# Minibinder design against a Methylomonas LprI family protein

The target is a lysozyme inhibitor LprI family protein from an unclassified Methylomonas, and the sequence used may be one domain of it.

Target sequence: MRALFFASLLFSYSRILLAESNCVVPNAHYEDIACAIEAFNSVEGQLNHTYKALFESMGSEDRAKLKEAQLAWVQFRDADTAFAYASSGEEGSLGALISTNHKLDITLERIKQLKGFAMDRTN

Starting binder, 92 residues: DDLDADNYTAKVYEFEPPIVELTSKSGKTKFYFVLFENKKGELAYDVFMKSEDRNFFLSGKVPEDVDLDDPDEVEEAAEEILEEVLEILKSQ

Computed backbone of the complex, before any changes:
């Protein structure tokens, strides 16, 4: 009975440790929630930096349109992520991992779009 | 002291499901709480601890009704559960 509990606990720890992966740079899906959160914080920092650089390159009329687009995009990102969770059929940390990775993917795509606008303006 | 619940600060991620990150004042230990309604309709949590020495995972029931759309209630629930989790870790 004690050996059975001990083996079960070791098995759980081993699976958690084996499921942990190195936190990968943007464009990778993460194996655990800690890495997904760290990646999201990094990618959100990249988004904010990219947005600010583009915003500061513009005149006031263009800035207003960019801000409006970004606010709409944030609303879309959050709604689409909530749908990804609902549609996953998962719950708990696995469902959270799926939805957080989806939010990460959408955010990486937006960074690419904003960088594309910035390149067009510098040339 | 990373075994003292009073030495943690919280950040709520208003995701679906919501996530609470509790970071020790030393910065060496973090807990990630996922609060959710399970398939039985019960409020539950998963917690993952990340530290330099070890990782830890635990699941349980949330002891009280919590509005998962209210970040203050979510934070309070995670902080209360952390006290129990730290007692478990002290016993090891």
């Amino acid at each position: 009975m004690r050996a059975l509990f001990f083996a079960s606990l070791l098995f759980s720890y081993s699976r958690i440790l084996l499921a942990e992966s190195n936190c990968v740079v943007p464009n990778a899906h993460y194996e655990d929630i800690a890495c997904a959160i760290e990646a999201f914080n990094s990618v959100e920092g990249q988004l904010n930096h990219t947005y600010k650089a583009l915003f500061e390159s513009m005149g006031s009329e263009d800035r207003a349109k960019l801000k409006e687009a970004q606010l709409a995009w944030v609303q879309f990102r959050d709604a689409d992520t909530a749908f990804a969770y609902a549609s996953s059929g998962e719950e708990g940390s696995l469902g959270a991992l799926i939805s957080t990775n989806h939010k990460l993917d959408i955010t990486l795509e937006r960074i690419k779009q904003l960088k594309g606008f910035a390149m067009d303006r510098t040339n | 002291d990373d075994l003292d619940a009073d030495n943690y600060t919280a950040k709520v991620y208003e995701f679906e499901p919501p996530i609470v990150e509790l970071t020790s004042k030393s910065g060496k230990t973090k807990f990630y709480f996922v609060l959710f309604e399970n398939k039985k309709g019960e409020l539950a949590y998963d917690v993952f601890m990340k530290s330099e020495d070890r990782n830890f995972f635990l699941s349980g029931k949330v002891p009280e009704d919590v509005d998962l759309d209210d970040p203050d209630e979510v934070e309070e629930a995670a902080e209360e559960i952390l006290e129990e989790v730290l007692e478990i870790l002290k016993s090891q």

The site is mostly helical. It includes the target's I33, A34, I37, F40 and N41, together with A82, Y85, S93, A96, S99, T100 and K103, and is bordered by loop residues such as D32, E91 and G92. The binder meets it with a set of β-strands and their connecting loops.

All structures and outcomes here are computational predictions, and none comes from an assay. Each design is compared with its parent, the best design up to that point.

1. V34→Q, K39→D and F48→W are predicted to be severely damaging. In the parent, binder V34 rests on target G92 and A96, K39 lies against target E91 and makes a backbone hydrogen bond to it, and F48 grazes target I33. The mutations bring a polar group to a small nonpolar patch, an acid near an acid, and extra bulk. The design has no reliable pose, so the loss cannot be traced to particular contacts.

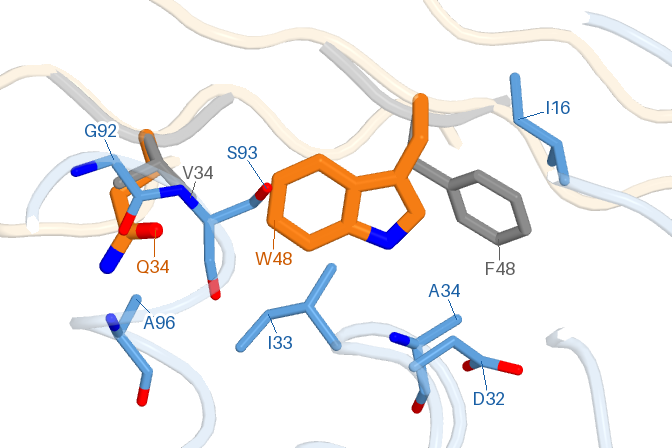
Binder F48→W and V34→Q, laid onto the parent's pose near target I33, G92 and A96, with old side chains gray, new ones orange and target residues blue. Dashes in these pictures mark polar contacts in a single prediction; the discussion ignores those that don't recur across predictions.

2. With F15→E, E37→K and N55→H, binding is predicted to diminish. Binder F15 sits among target I37, F40, T100 and K103. Glutamate forms a salt bridge with K103 but gives up the rest of that packing and approaches the like charge of target D78. The pose shifts, and binder E16 loses its backbone hydrogen bond to target S99. Binder H55 reaches target A19, while K37 stays marginal. The salt bridge seems a poor exchange for nonpolar burial.

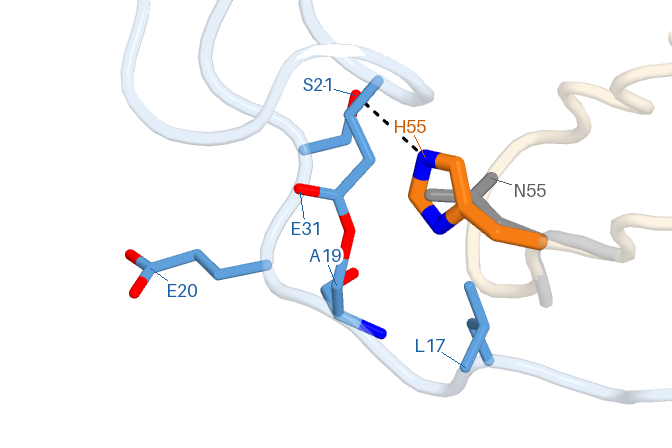
Binder N55→H near target L17, A19 and E20, with the parent laid onto the new pose.

3. P17→W, V34→L and F57→M are predicted to diminish binding sharply. The parent's P17 and V34 both lie against target A96, with P17 also on Y85, whereas F57 hardly reaches the target. Enlarging two side chains that share one patch may crowd it, though no dependable pose emerges to show this.

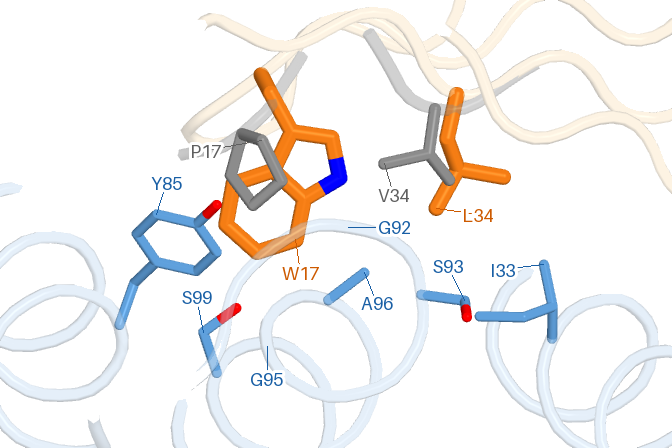
Binder P17→W and V34→L beside target Y85, G92 and A96.

4. The pair E21→F and F36→R is predicted to be highly damaging. Binder E21 only brushes target I37, but the F36 ring covers target E91 and G92. Arginine could in principle pair with E91, yet the model cannot place this design with confidence. Losing a flat ring over exposed glycine backbone is one possible cause.

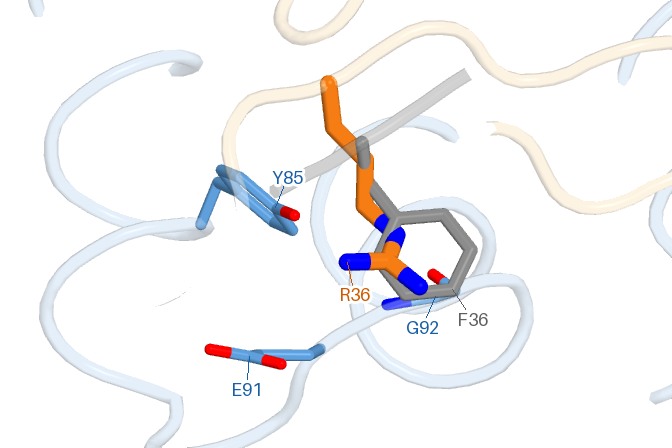
Binder F36→R beside target Y85, E91 and G92.

5. For F36→M and F57→G, the prediction is diminished binding. Binder M36 keeps the contact with target G92 but drops E91, and in the shifted pose binder V34 comes off G92. A flexible chain may cover this loop less well than a ring. Position 57 contributes little contact either way, though glycine could loosen its strand.

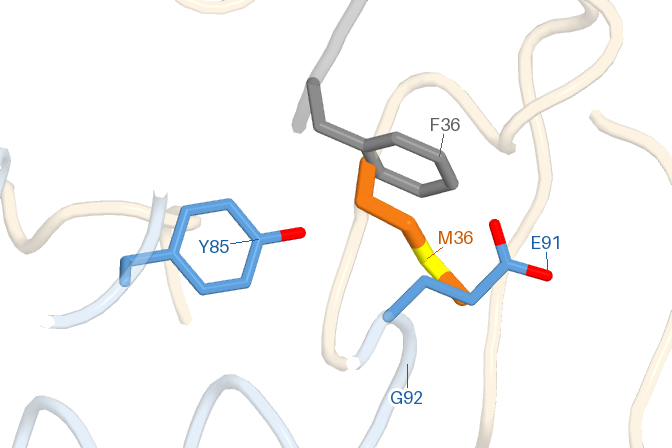
Binder F36→M next to target E91 and G92.

6. K11→T with V34→Q is predicted to be damaging. Binder K11 loses only a glancing contact with target N41. The larger change is at binder 34, where glutamine leaves target G92 and A96 and settles against S93. This suggests that the patch suits a compact nonpolar side chain better than a long polar one.

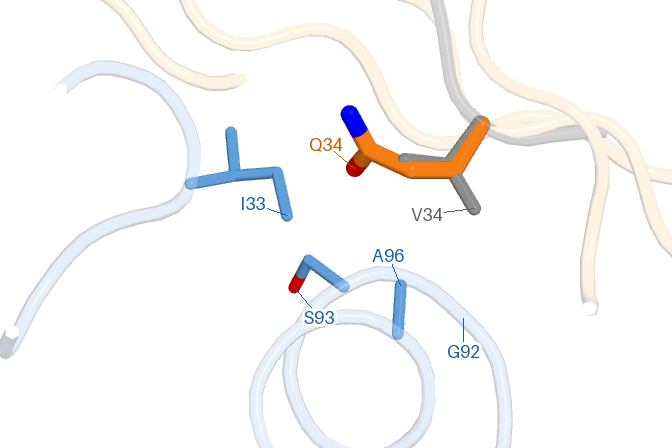
Binder V34→Q among target G92, S93 and A96.

7. Changing one loop through F15→M, E16→Y and P17→F is predicted to diminish binding greatly. Binder Y16 and F17 keep their predecessors' packing, and F17 adds target G95. However, the backbone hydrogen bond from position 16 to target S99 disappears, and binder M15 retains only target F40. The adjacent new rings may keep the loop from seating fully.

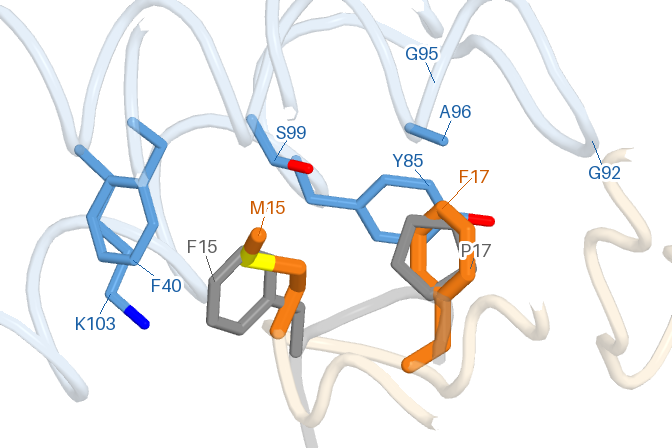
Binder F15→M and P17→F near target F40, Y85, G95 and A96.

8. E16→G, F48→A and F57→P are predicted to be advantageous. Glycine gives up the packing of binder E16 on target A82 and Y85, along with its backbone hydrogen bond to S99. The pose shifts, and the binder's F15 backbone now bonds to target S99, its E14 backbone bonds to K103, and its I19 reaches I37. A smaller, more flexible residue at 16 plausibly lets the loop settle, although the peripheral changes at 48 and 57 may contribute. All three mutations carry forward into the new parent.

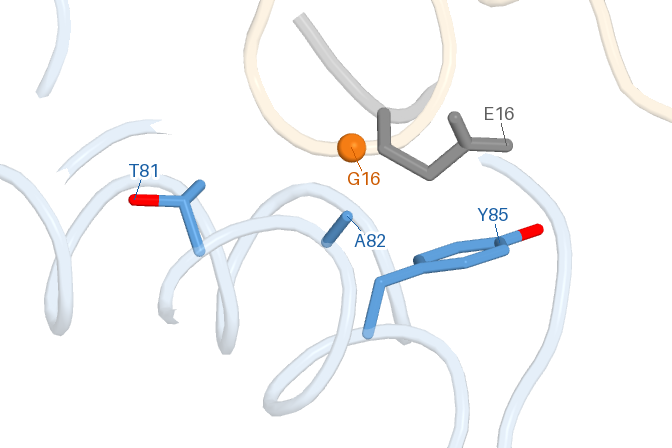
Binder E16→G facing target T81, A82 and Y85.

9. Y13→W, I19→F and N55→I together are predicted to be very damaging. Binder Y13 lies on target I37 and N41 and hydrogen-bonds to N41, whereas tryptophan keeps only the N41 packing. Binder F19 extends to target A96 and I55 meets D32, while the pose moves to give binder Y32 and K50 polar contacts with target E38. These gains apparently do not make up for the tyrosine's fit.

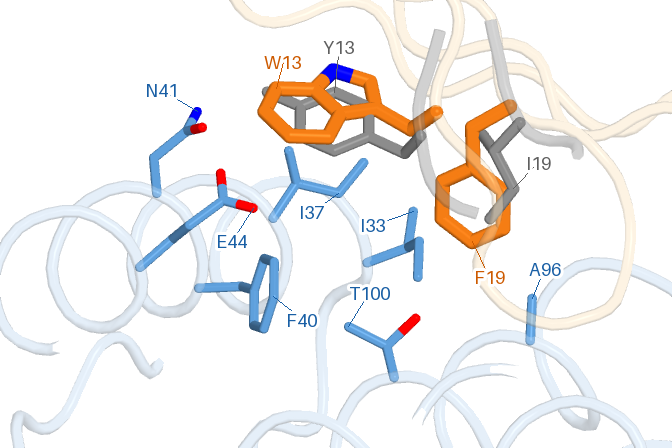
Binder I19→F and Y13→W near target I33, I37, N41 and A96.

10. F15→Y, E21→K and E37→A bring a large predicted drop in binding. Binder Y15 keeps the phenylalanine's partners, K21 gains a salt bridge to target E38, and A37 loses only a faint contact with target E91. The contacts do not explain the result well. The pose does shift, and a hydroxyl in a largely nonpolar pocket could be costly.

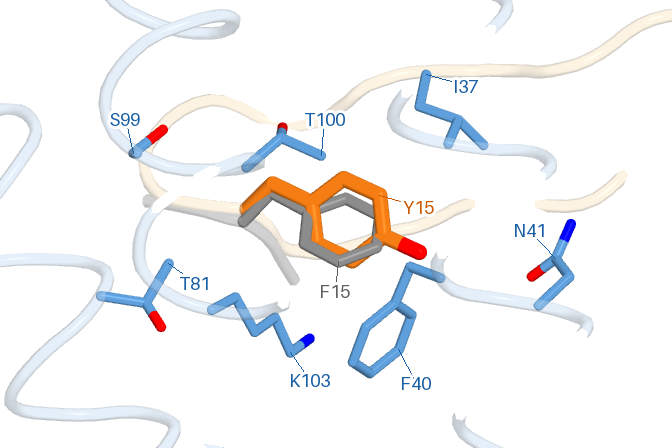
Binder F15→Y among target I37, F40, T100 and K103.

11. G16→L, P17→A and V34→I are predicted to be strongly damaging. Binder L16 restores packing on target A82 and Y85, but A17 leaves A96 and barely reaches Y85. Binder I34 keeps the valine's partners. As the pose shifts, the backbone hydrogen bonds from binder E14 and F15 to target K103 and S99 both vanish, consistent with those bonds depending on the loop's shape.

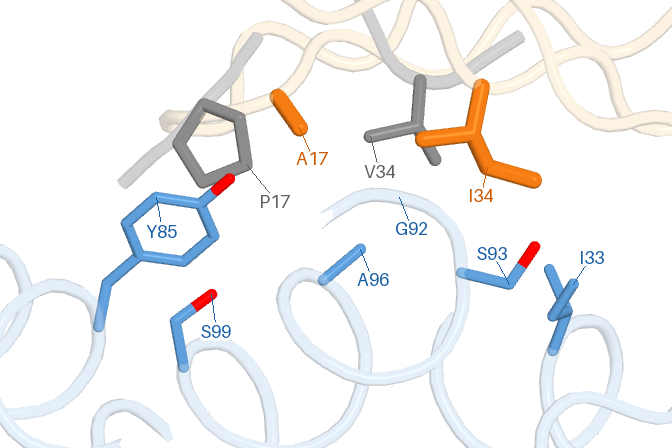
Binder V34→I and P17→A beside target Y85, G92, S93 and A96.

12. With Y13→F, Y32→G and D46→H, binding is predicted to diminish steeply. Lacking the hydroxyl, binder F13 loses target N41 and keeps only I37. Glycine at binder 32 removes the ring that covers target A34 and I37. Binder H46 still hydrogen-bonds to target S93 and adds packing on G92, so the lost tyrosines are the likelier cause, though the pose also moves.

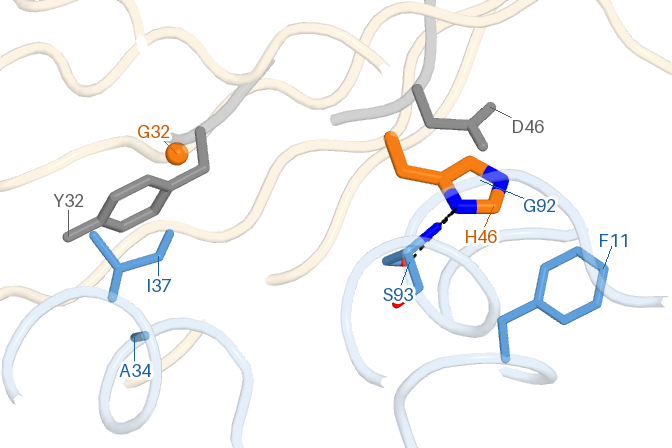
Binder D46→H and Y32→G near target A34, I37, G92 and S93.

13. F15→M and A48→L are predicted to boost binding. Binder M15 reaches target I37, F40, T100 and K103 and preserves the backbone hydrogen bond to S99. It fits more fully than in design 7, where its loop neighbors were aromatic. Binder L48 only skims target D32 and I33, and binder I19 slips off I37. Methionine's flexibility may suit the pocket, but the contacts do not reveal which mutation helps. Both are kept, and this design becomes the parent.

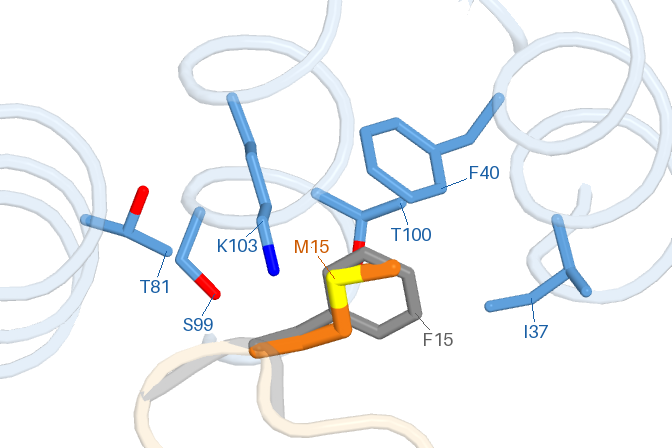
Binder F15→M among target I37, F40, T100 and K103.

14. I19→V, F36→Y and K39→D are predicted to be tolerated, with essentially no change in binding. Binder V19 touches target I33 and I37, and Y36 covers E91 and G92 as phenylalanine does. Binder D39 brings a like charge near target E91 but keeps the hydrogen bond, which needs only its backbone. The parent is retained.

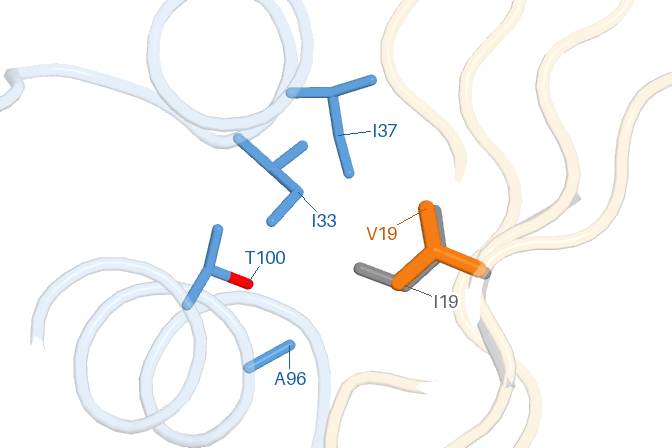
Binder I19→V near target I33, I37 and A96.

15. The combination V34→L, N38→D and K50→E is predicted to be damaging. In the parent, binder K50 forms a salt bridge with target D32. Glutamate still rests on target A34 but faces the acids D32 and E38, making repulsion a likely cause. Binder L34 keeps the valine's partners and D38 remains peripheral, while M15 loses target I37.

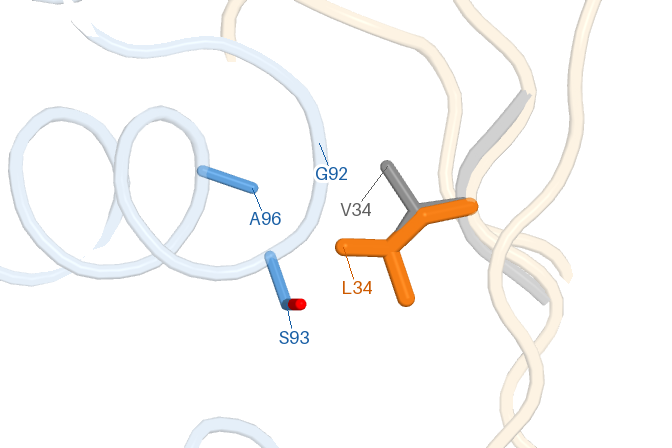
Binder V34→L against target G92, S93 and A96, with the parent laid onto the new pose.

16. M15→Y and L48→N are predicted to diminish binding substantially. As in design 10, tyrosine keeps the contacts of binder position 15 while the pose shifts. Binder N48 has no lasting contact, and K50 loses its salt bridge to target D32. The recurrence casts suspicion on the tyrosine hydroxyl, though neither design tests it alone.

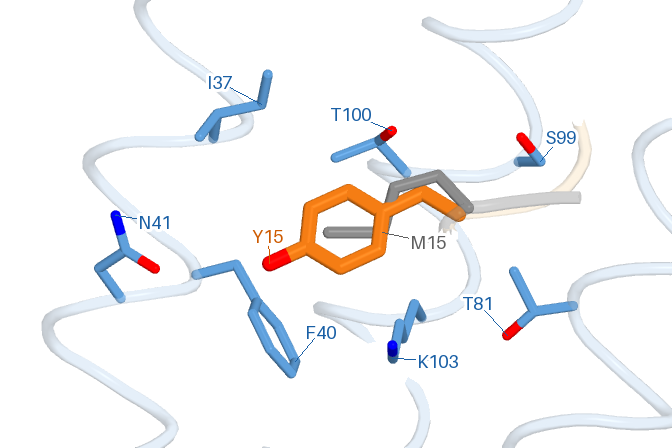
Binder M15→Y among target I37, F40, T100 and K103.

17. For M15→P, E21→K and Y32→V, the predicted effect is severely damaging. Binder P15 abandons the pocket for target D78 and loses the backbone hydrogen bond to S99. Binder V32 keeps target I33 and meets Y30, but uncovers A34 and I37. In the shifted pose, binder E14 and K50 also lose their contacts. A new salt bridge from binder K21 to target E38 appears too little to compensate.

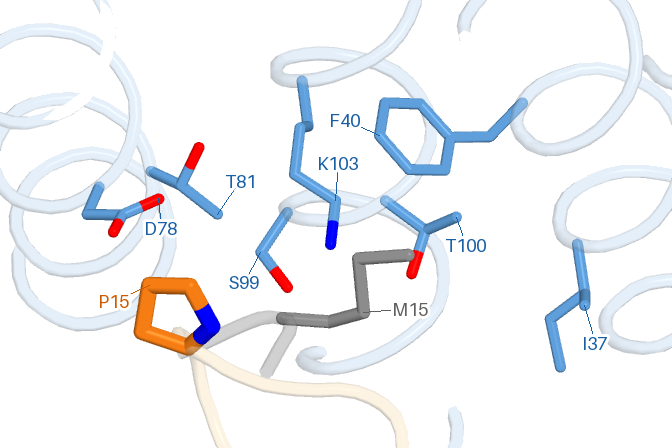
Binder M15→P near target F40, D78, S99 and K103.

18. E14→Y, E21→D and D46→E are predicted to diminish binding. Binder Y14 keeps the backbone hydrogen bond to target K103, and D21 loses only a marginal contact. Binder E46 still hydrogen-bonds to target S93 but no longer packs against it. The longer acid may displace the binder: the pose shifts, and despite new contacts elsewhere, M15 leaves target I37 and K50 leaves A34.

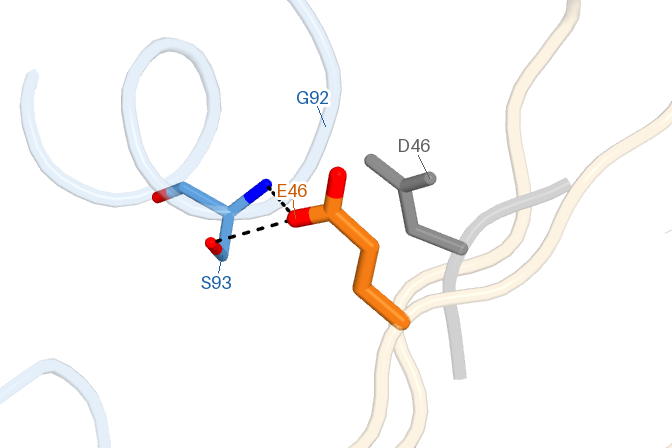
Binder D46→E beside target G92 and S93.

19. E14→M and P17→I are predicted to be tolerated, leaving binding about level. Binder M14 keeps the backbone hydrogen bond to target K103, and I17 takes over the proline's packing on Y85 and A96, although binder M15 loses target I37. Neither original side chain seems essential, and the parent stands.

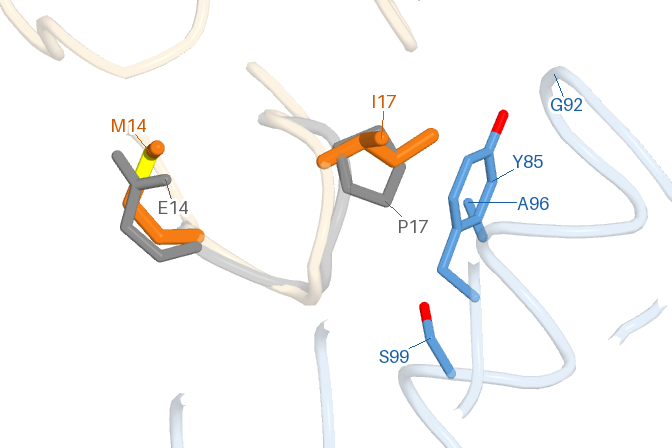
Binder P17→I and E14→M near target Y85, A96 and S99.

The best design overall is design 13, which differs from the start by F15→M, E16→G, F48→L and F57→P. It has a confidently modelled interface and is predicted to bind far better than the starting binder.

Final sequence: DDLDADNYTAKVYEMGPPIVELTSKSGKTKFYFVLFENKKGELAYDVLMKSEDRNFPLSGKVPEDVDLDDPDEVEEAAEEILEEVLEILKSQ

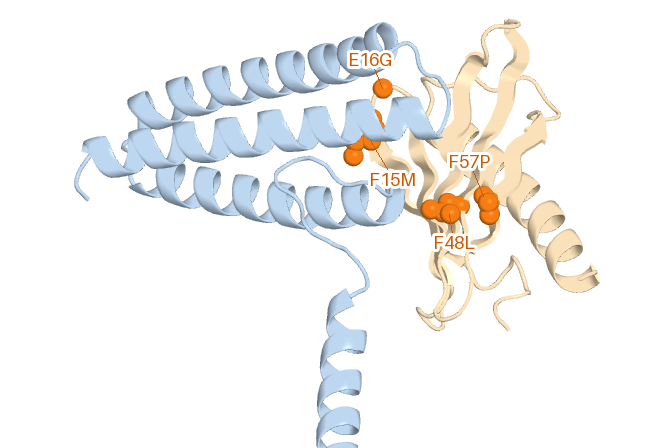
The final complex, with the target pale blue, the binder pale orange and the side chains that differ from the start shown as orange spheres.

The predictions favor a binder that covers the target's nonpolar helical surface and holds its edges with polar contacts. Because every design combines mutations, the preferences at single positions are inferences. Binder 15 needs a nonpolar side chain, methionine or phenylalanine, among target I37, F40, T100 and K103. Glycine at 16 accompanies the backbone hydrogen bonds from binder 14 and 15 to target K103 and S99, and proline or isoleucine at 17 covers target Y85 and A96.

On the strands, the predictions favor binder Y13 for target I37 and N41, Y32 over target I33, A34 and I37, and isoleucine or valine at 19. Target G92, S93 and A96 suit the compact binder V34, and target E91 and G92 suit an aromatic ring at 36. The binder's short D46 serves target S93, and its K50 complements target D32. Binder 14 and 39 hydrogen-bond through their backbones and appear more permissive.

The changes to avoid, on these predictions, are glutamate, proline or tyrosine at binder 15, bulk at 16, large rings at 17, longer or polar side chains at 34, loss of the rings at 32 and 36, and an acid at 50. New contacts at the rim do not appear to repay a disturbed fit at the center.